# Mutating a minibinder against a lipoprotein

Target lipoprotein: MTEPLTTDQERAELLAHGQSRAAGLAIDPLPVVRLFTPDAHATWLLASLDPADGDTAWGVMDVGIGMPELGQIKLSDLASIVGPNKQPVMRDRYFKAVRPLSEYLRLAQENGSIVD

Starting binder: SEEEREFYKRLAGMLRRLWKEYKRKGKVKNELFVIFVFLAMAEELLERVSDEEDRELLREVLRELRKKLKGVKNPYEDEVKFVIKISKLQVRAQ

Structure prediction before any mutation:
Amino acid sequence: MTEPLTTDQERAELLAHGQSRAAGLAIDPLPVVRLFTPDAHATWLLASLDPADGDTAWGVMDVGIGMPELGQIKLSDLASIVGPNKQPVMRDRYFKAVRPLSEYLRLAQENGSIVD
Amino acid sequence: SEEEREFYKRLAGMLRRLWKEYKRKGKVKNELFVIFVFLAMAEELLERVSDEEDRELLREVLRELRKKLKGVKNPYEDEVKFVIKISKLQVRAQ
Repeated sequence: MTEPLTTDQERAELLAHGQSRAAGLAIDPLPVVRLFTPDAHATWLLASLDPADGDTAWGVMDVGIGMPELGQIKLSDLASIVGPNKQPVMRDRYFKAVRPLSEYLRLAQENGSIVD
Repeated sequence: SEEEREFYKRLAGMLRRLWKEYKRKGKVKNELFVIFVFLAMAEELLERVSDEEDRELLREVLRELRKKLKGVKNPYEDEVKFVIKISKLQVRAQ
């Protein structure tokens, strides 16, 4: 049985950011959770969940080819996939945001991968 | 189906963005892997796009990368398939 992709506290924070975004507020949130593939090179740095479905996450994403971009993906989809050696997507238990999401995006695009 | 068509439109859009960035940078980390991802995306789209701009993109990608990879076997087949799978699940955002 794999660990959940977010803690209850992380999920609440993602939803709070998502509610602000849905209300039209121009926020630049700190990302809340970093997800990664232990047997591949994909990384997701998530900052909000859509309050309408509680499932569509938004953030900086790199599918493993060094070209990170801003995107959306469903947590249910992330929970259902496994990598090439059958490893699930995992949560970085030590992640602590030190920059707003826009700075993570800028640095990731300069570096060719998500920093930290 | 309509959902399948939307998946391939998103994949084509992703290939277009990534190809543009690849051409702009000129050099990328793990270039051989990236090239095989681009070929896999183009092959996945080959029989599934009707838009002429997308067809032109596919022709360009296939032409340039098949030439670069003449005689080179893909050592990343399983990871490339994985990248294609997750690329179909992602939607670009602003």

The structures and binding effects described here, however plausible, are computed rather than measured.

## I to Q at position 86, L to K at position 89

Do these mutations improve binding to the target? No, they make predicted binding far worse.

In the binder's fourth helix, I86 rests on target W44 and V63, and L89 on target I73 and D77. Q86 meets target I81 instead, while K89 keeps target D77 and hydrogen-bonds to S80 but leaves I73. Losing nonpolar packing is the likely cost. The starting design remains the incumbent, the basis of each variant until one outranks it.

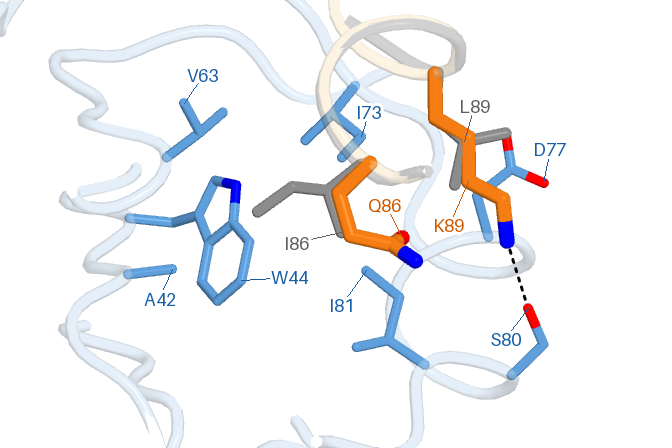
Binder I to Q at position 86 and L to K at position 89 (old gray, new orange), with target W44, V63, I73 and D77 (blue). The close-ups each come from a single predicted structure, whose polar contacts are dashed; the text follows the consensus of the predictions, so the two can differ.

## L to E at position 18, F to R at position 82

Should we expect this pair to leave binding intact, or change it? Expect a change for the worse.

Binder F82 spans target T37, A40 and I81 through P84. R82 keeps only T37 and I81, and its salt bridge to target D39 apparently cannot compensate. Binder E18 retains the leucine's contacts but sets a charge against nonpolar target I65 and M67, so either mutation may contribute.

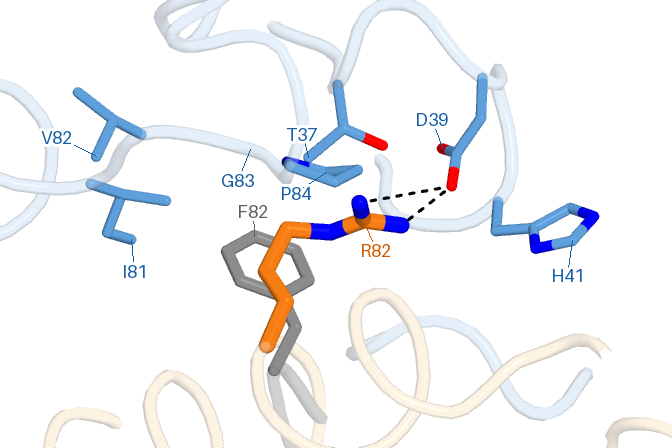
Binder F to R at position 82, with target T37, D39, I81 and P84.

## L to Q at position 18, V to A at position 83

Is this variant worse at binding than the incumbent? No, it is predicted to be about equivalent.

Binder Q18 still lies against target I65 and M67, whereas A83 only grazes target V63, which the valine contacts fully. New hydrogen bonds elsewhere, including one from binder K25 to the backbone of target G66, may offset that loss.

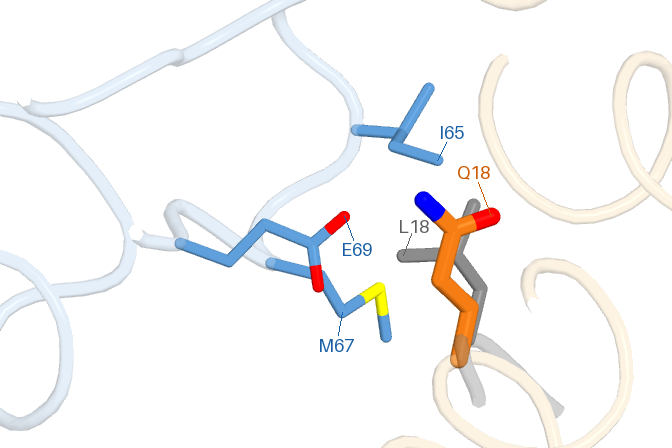
Binder L to Q at position 18, with target I65, M67 and E69.

## E to M at position 21, V to Y at position 83

Would one anticipate this variant binding less well than the incumbent? Yes, weaker binding is predicted.

Binder M21, like the glutamate, hardly reaches the target. Y83 keeps target V63 and adds I65, but binder I86 loses its own contact with V63. The bulky ring may be crowding its neighbor.

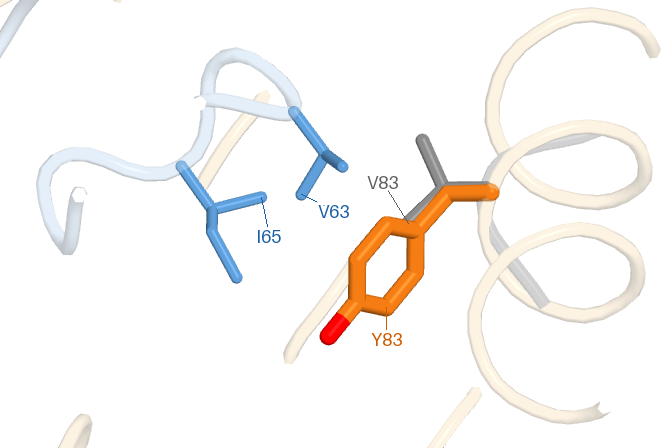
Binder V to Y at position 83, with target V63 and I65.

## E to D at position 21, F to W at position 38

Does this pair improve binding? No, it makes modelled binding worse.

Binder D21 loses the glutamate's faint contact with target M67. W38 keeps target M67 and adds packing and a hydrogen bond to I65. However, binder R17 loses its salt bridge to target E69, and binder L18 leaves target M67, suggesting that the larger ring disturbs the first helix.

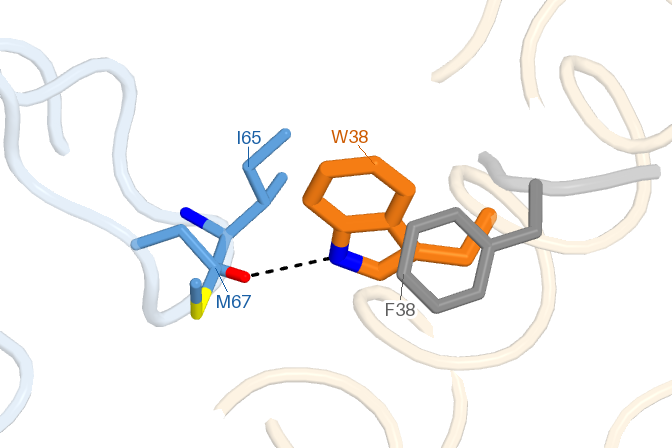
Binder F to W at position 38, with target I65 and M67.

## E to T at position 21, K to L at position 25

Should we expect these mutations to leave binding intact, or change it? Expect a change for the better.

Binder T21 settles against target M67, which E21 only brushes; a small, uncharged side chain plausibly suits methionine better. L25 has no lasting contact, where K25 skims target G66, Q109 and G112. Neither mutation is tested alone, and both carry forward in the new incumbent.

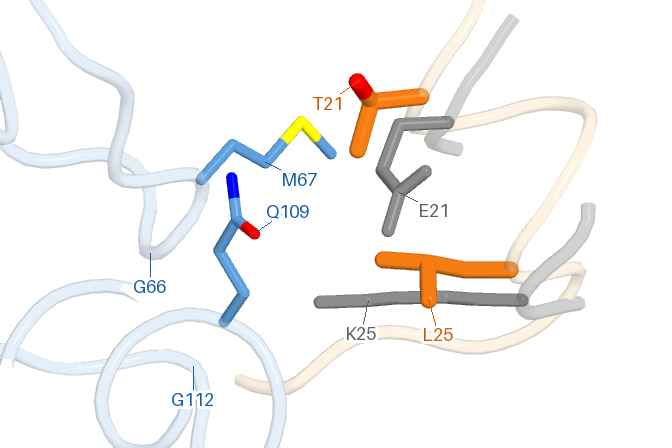
Binder E to T at position 21 and K to L at position 25, with target G66, M67, Q109 and G112.

## K to S at position 29, E to F at position 79

Is this variant worse at binding than the incumbent? Yes, it is predicted to be far worse.

In the incumbent, K29 hydrogen-bonds to the backbone of target N111, while E79 touches target A40 and hydrogen-bonds to H41. The variant cannot be placed reliably on the target, so its contacts offer no explanation.

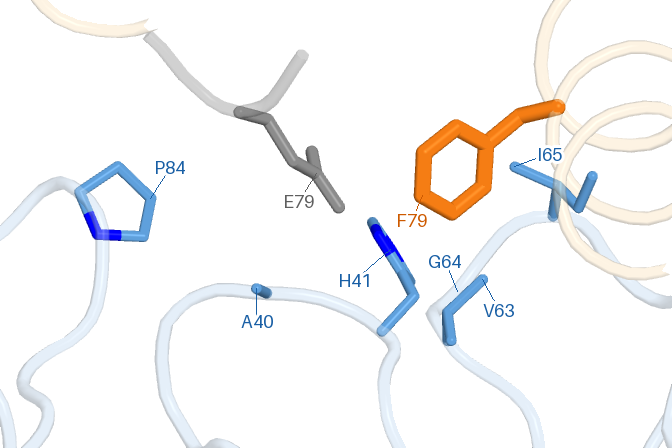
Binder E to F at position 79, overlaid on the incumbent's pose, with target A40, H41 and P84.

## T to F at position 21, K to H at position 29

Would one anticipate weaker binding from this variant than from the incumbent? Yes, much weaker binding is predicted.

Binder F21 still contacts target M67, but binder Y22 and F38 no longer do, as though the new ring displaces them. H29 also gives up the lysine's hydrogen bond to target N111. Either loss could matter.

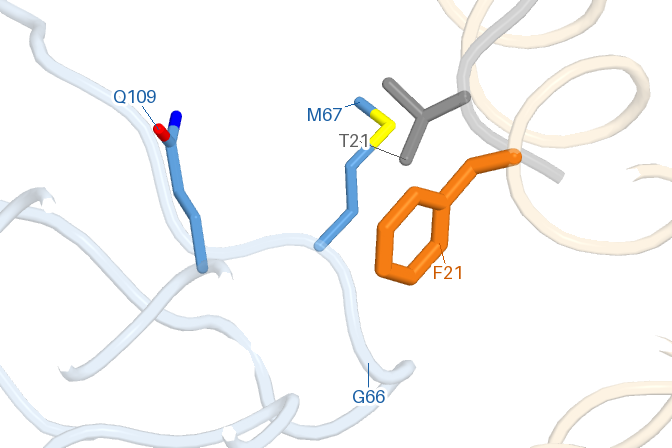
Binder T to F at position 21, with target G66, M67 and Q109.

## V to I at position 34, A to I at position 93

Do these isoleucines improve binding? No, the predicted effect is roughly neutral.

Binder I34 presses on target I65 and M67, which V34 only skims. I93 trades the alanine's partners, target L70 and G71, for T56 and Q72 through K74. Losses elsewhere may cancel the gains: binder F33 leaves target I65, and binder E79 leaves target A40.

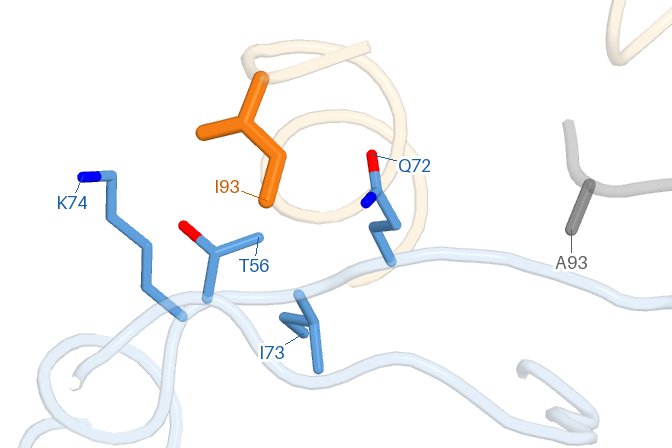
Binder A to I at position 93, with the incumbent overlaid on the new pose beside target T56, Q72, I73 and K74.

## V to E at position 34, A to H at position 93

Should we expect this pair to preserve binding, or change it? Expect a large change for the worse.

Binder E34 puts a carboxylate against nonpolar target I65, probably a costly place for a charge. Binder F33 loses that same residue, and binder T21 and Y22 lose target M67. H93 looks less responsible, since it keeps target L70 and G71 and adds Q72 and a backbone hydrogen bond to L70.

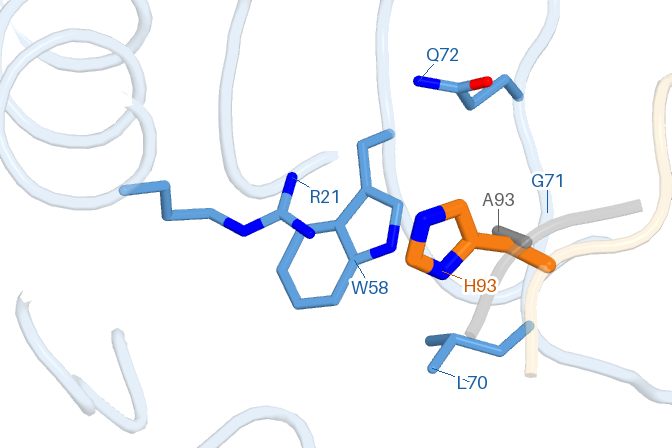
Binder A to H at position 93, with target L70, G71 and Q72.

## M to A at position 14, I to T at position 86

Is this variant a poorer binder than the incumbent? Yes, its computed binding is worse.

Binder A14 loses the methionine's glancing contacts with target V63 and E69. T86 keeps target V63 but loses W44, suggesting that a small polar side chain covers this hydrophobic patch poorly.

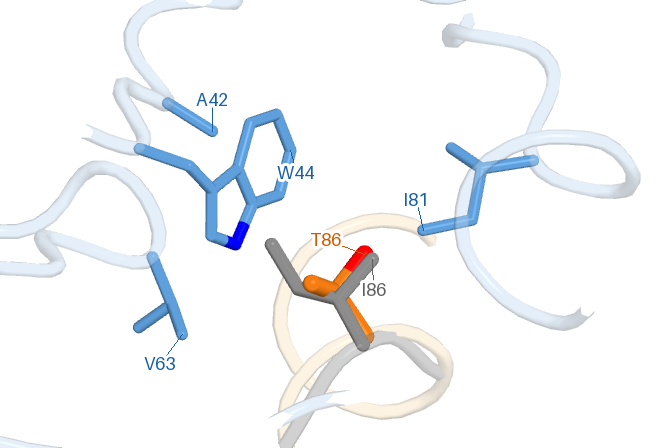
Binder I to T at position 86, with target W44 and V63.

## V to Q at position 91, A to Q at position 93

Would one anticipate this variant binding less well than the incumbent? Yes, weaker binding is expected.

Binder Q91 preserves the backbone hydrogen bond with target Q72. Q93 keeps target L70 and exchanges G71 for W58. These modest changes do not explain the decline.

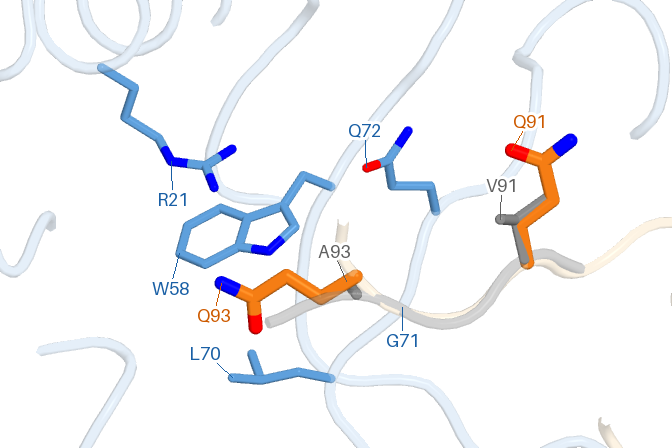
Binder V to Q at position 91 and A to Q at position 93, with target W58, L70 and Q72.

## F to E at position 33, L to Y at position 89

Do these mutations improve binding? No, predicted binding is far worse.

The incumbent's F33 covers target I65, and its L89 meets target I73 and D77. No trustworthy arrangement emerges for the variant, so a misplaced charge at 33 or excess bulk at 89 remains conjecture.

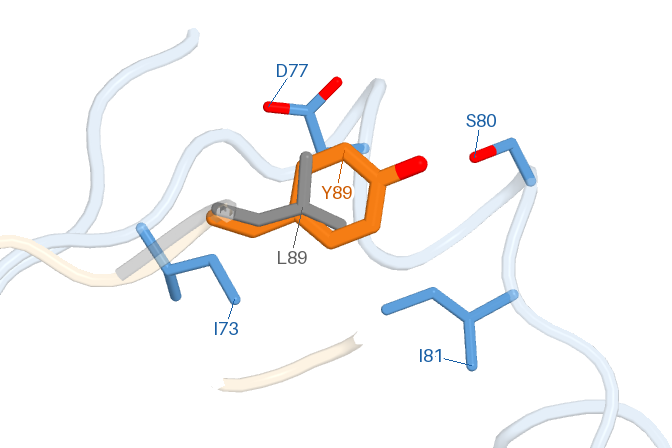
Binder L to Y at position 89, with target I73, D77, S80 and I81.

## L to F at position 18, E to L at position 79

Should we expect this pair to leave binding intact, or change it? Expect a change for the worse.

Binder F18 keeps target M67 but loses I65, which binder F33 also releases. L79 stays on target A40 but cannot make the glutamate's hydrogen bonds to H41. This variant alone cannot separate the two effects.

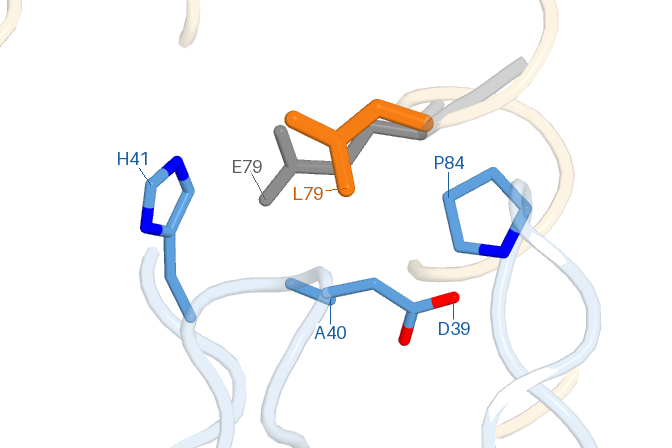
Binder E to L at position 79, with target A40, H41 and P84.

## V to M at position 37, V to H at position 91

Is this variant worse at binding than the incumbent? No, it is modelled as roughly equivalent.

The binder shifts. M37 only grazes the valine's partner, target I65, and H91 loses the backbone hydrogen bond with target Q72. Binder M14 and R17 take over from T21 and Y22 on target M67, which may compensate.

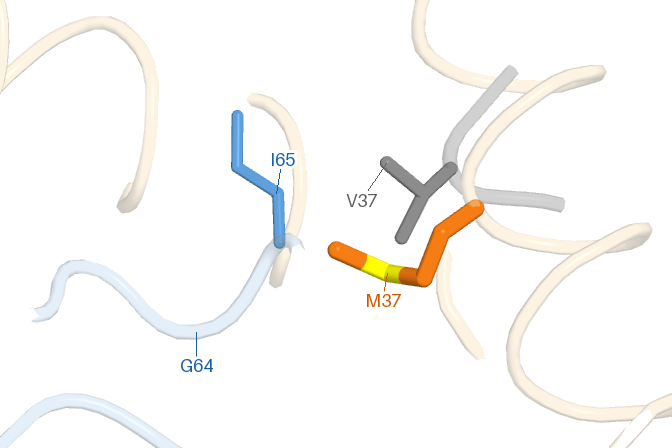
Binder V to M at position 37, with the incumbent overlaid on the new pose beside target G64 and I65.

## F to L at position 38, L to V at position 89

Would one anticipate this variant binding less well than the incumbent? Yes, the prediction is weaker binding.

Binder L38 loses the phenylalanine's contact with target M67, and binder T21 and Y22 lose theirs too. Because V89 retains target I73 and D77, uncovering the methionine seems the likelier cause.

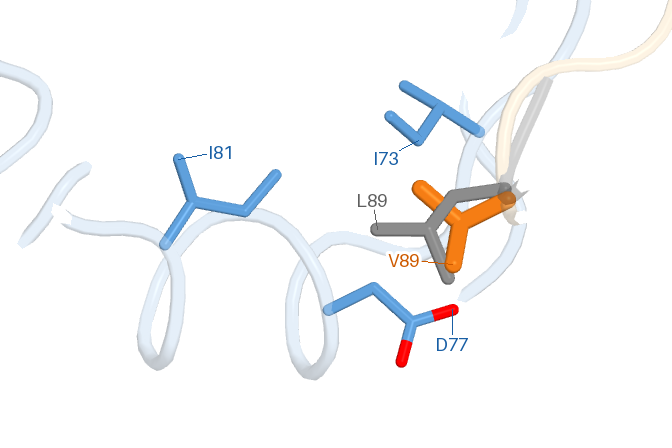
Binder L to V at position 89, with target I73, D77 and I81.

## Q to D at position 90, V to N at position 91

Does this pair improve binding? No, it makes computed binding far worse.

Binder Q90 lies against target M61, which the shorter, charged D90 scarcely reaches. N91 loses the backbone hydrogen bond with target Q72. Together they probably loosen the binder's hold on the target's strands.

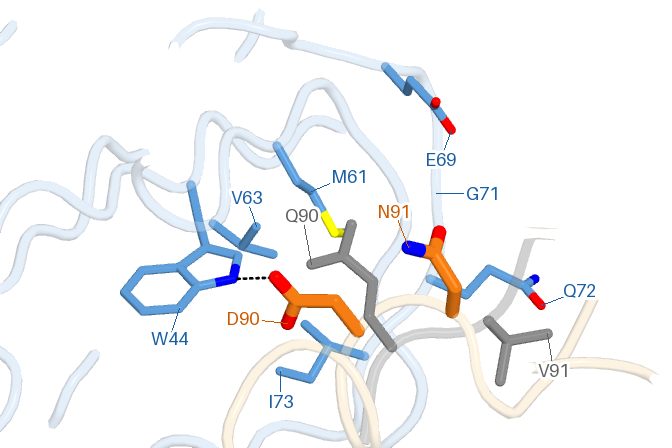
Binder Q to D at position 90 and V to N at position 91, with target M61, V63, G71 and Q72.

## E to L at position 79, I to V at position 86

Should we expect these mutations to preserve binding, or change it? Expect a change for the better.

Binder L79 forgoes the hydrogen bonds to target H41 but packs against both A40 and P84. V86 keeps target W44 and V63, where the similarly sized but polar threonine loses W44. Binder A93 also replaces V91 in hydrogen-bonding to target Q72.

Better nonpolar fit is a plausible reason, but L79 fares worse when paired with F18, so it cannot take sole credit. Both mutations carry forward in the new incumbent.

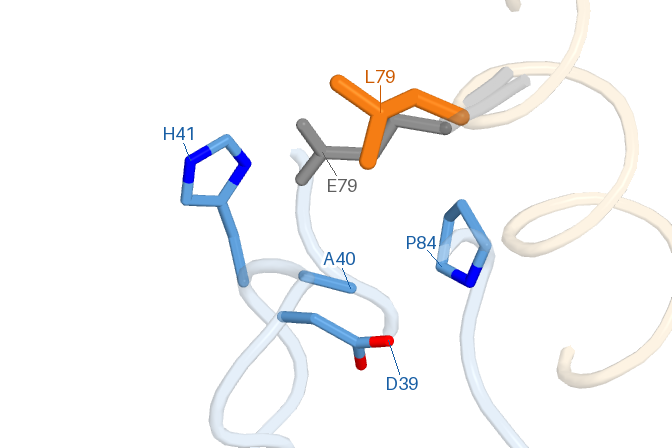
Binder E to L at position 79, with target D39, A40, H41 and P84.

## F to L at position 33, F to A at position 82

Is this variant worse at binding than the incumbent? Yes, it is predicted to be far worse.

Binder L33 keeps target I65, but A82 reduces the phenylalanine's broad footprint to a brush with target I81, and the binder shifts. As with arginine at position 82, losing the aromatic ring probably matters most.

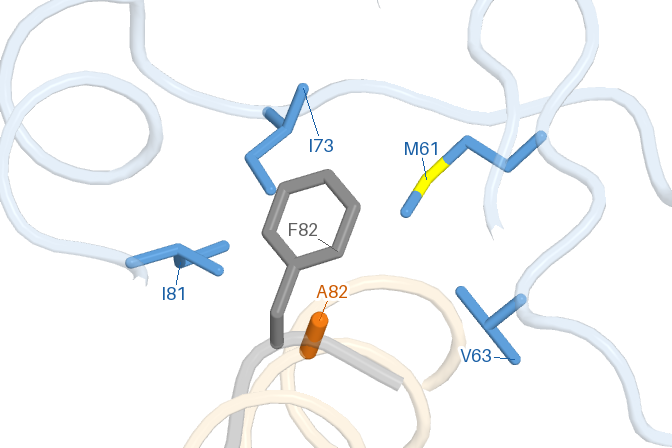
Binder F to A at position 82, with the incumbent overlaid on the new pose beside target M61, V63, I73 and I81.

## What this target wants from a binder

The best design combines E to T at position 21, K to L at position 25, E to L at position 79 and I to V at position 86. Its predicted binding is far better than the starting design's, and its interface is modelled with confidence.

Final binder: SEEEREFYKRLAGMLRRLWKTYKRLGKVKNELFVIFVFLAMAEELLERVSDEEDRELLREVLRELRKKLKGVKNPYEDLVKFVIKVSKLQVRAQ

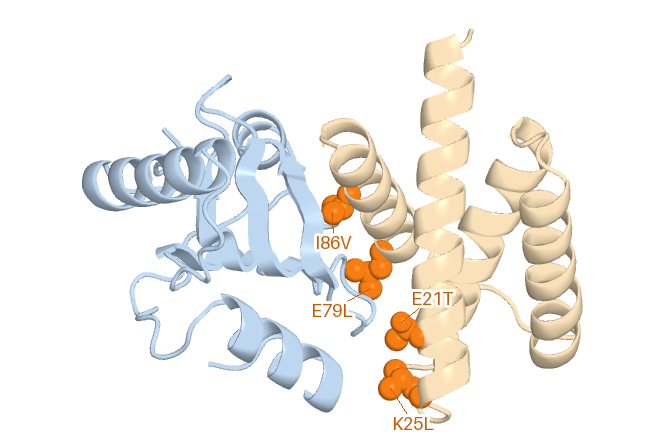
The final complex, with the target pale blue, the binder pale orange and the mutated side chains as orange spheres.

The predictions favor a largely nonpolar cradle around the target's I65 and M67. Binder F33, V34 and V37 cover the isoleucine, while L18, T21, Y22 and F38 surround the methionine. Nearby, binder R17 forms a salt bridge with target E69.

Along the binder's fourth helix, they favor an aromatic F82 across target T37, A40 and I81 through P84, and compact hydrophobic residues at 83 and 86, covering target V63 and, from 86, W44. Leucine suits position 79 when paired with V86. Binder L89 supplies nonpolar packing on target I73, and Q90 has the reach and amide group to meet target M61 and hydrogen-bond to W44.

Because the mutations come in pairs, rules for single positions are inferences. Still, the predictions disfavor new charges at binder positions 33, 34, 82, 89 and 90, polar residues at 86, and added aromatic bulk at 18, 21, 38 and 83. They favor side chains that fit the target without costing their neighbors contacts.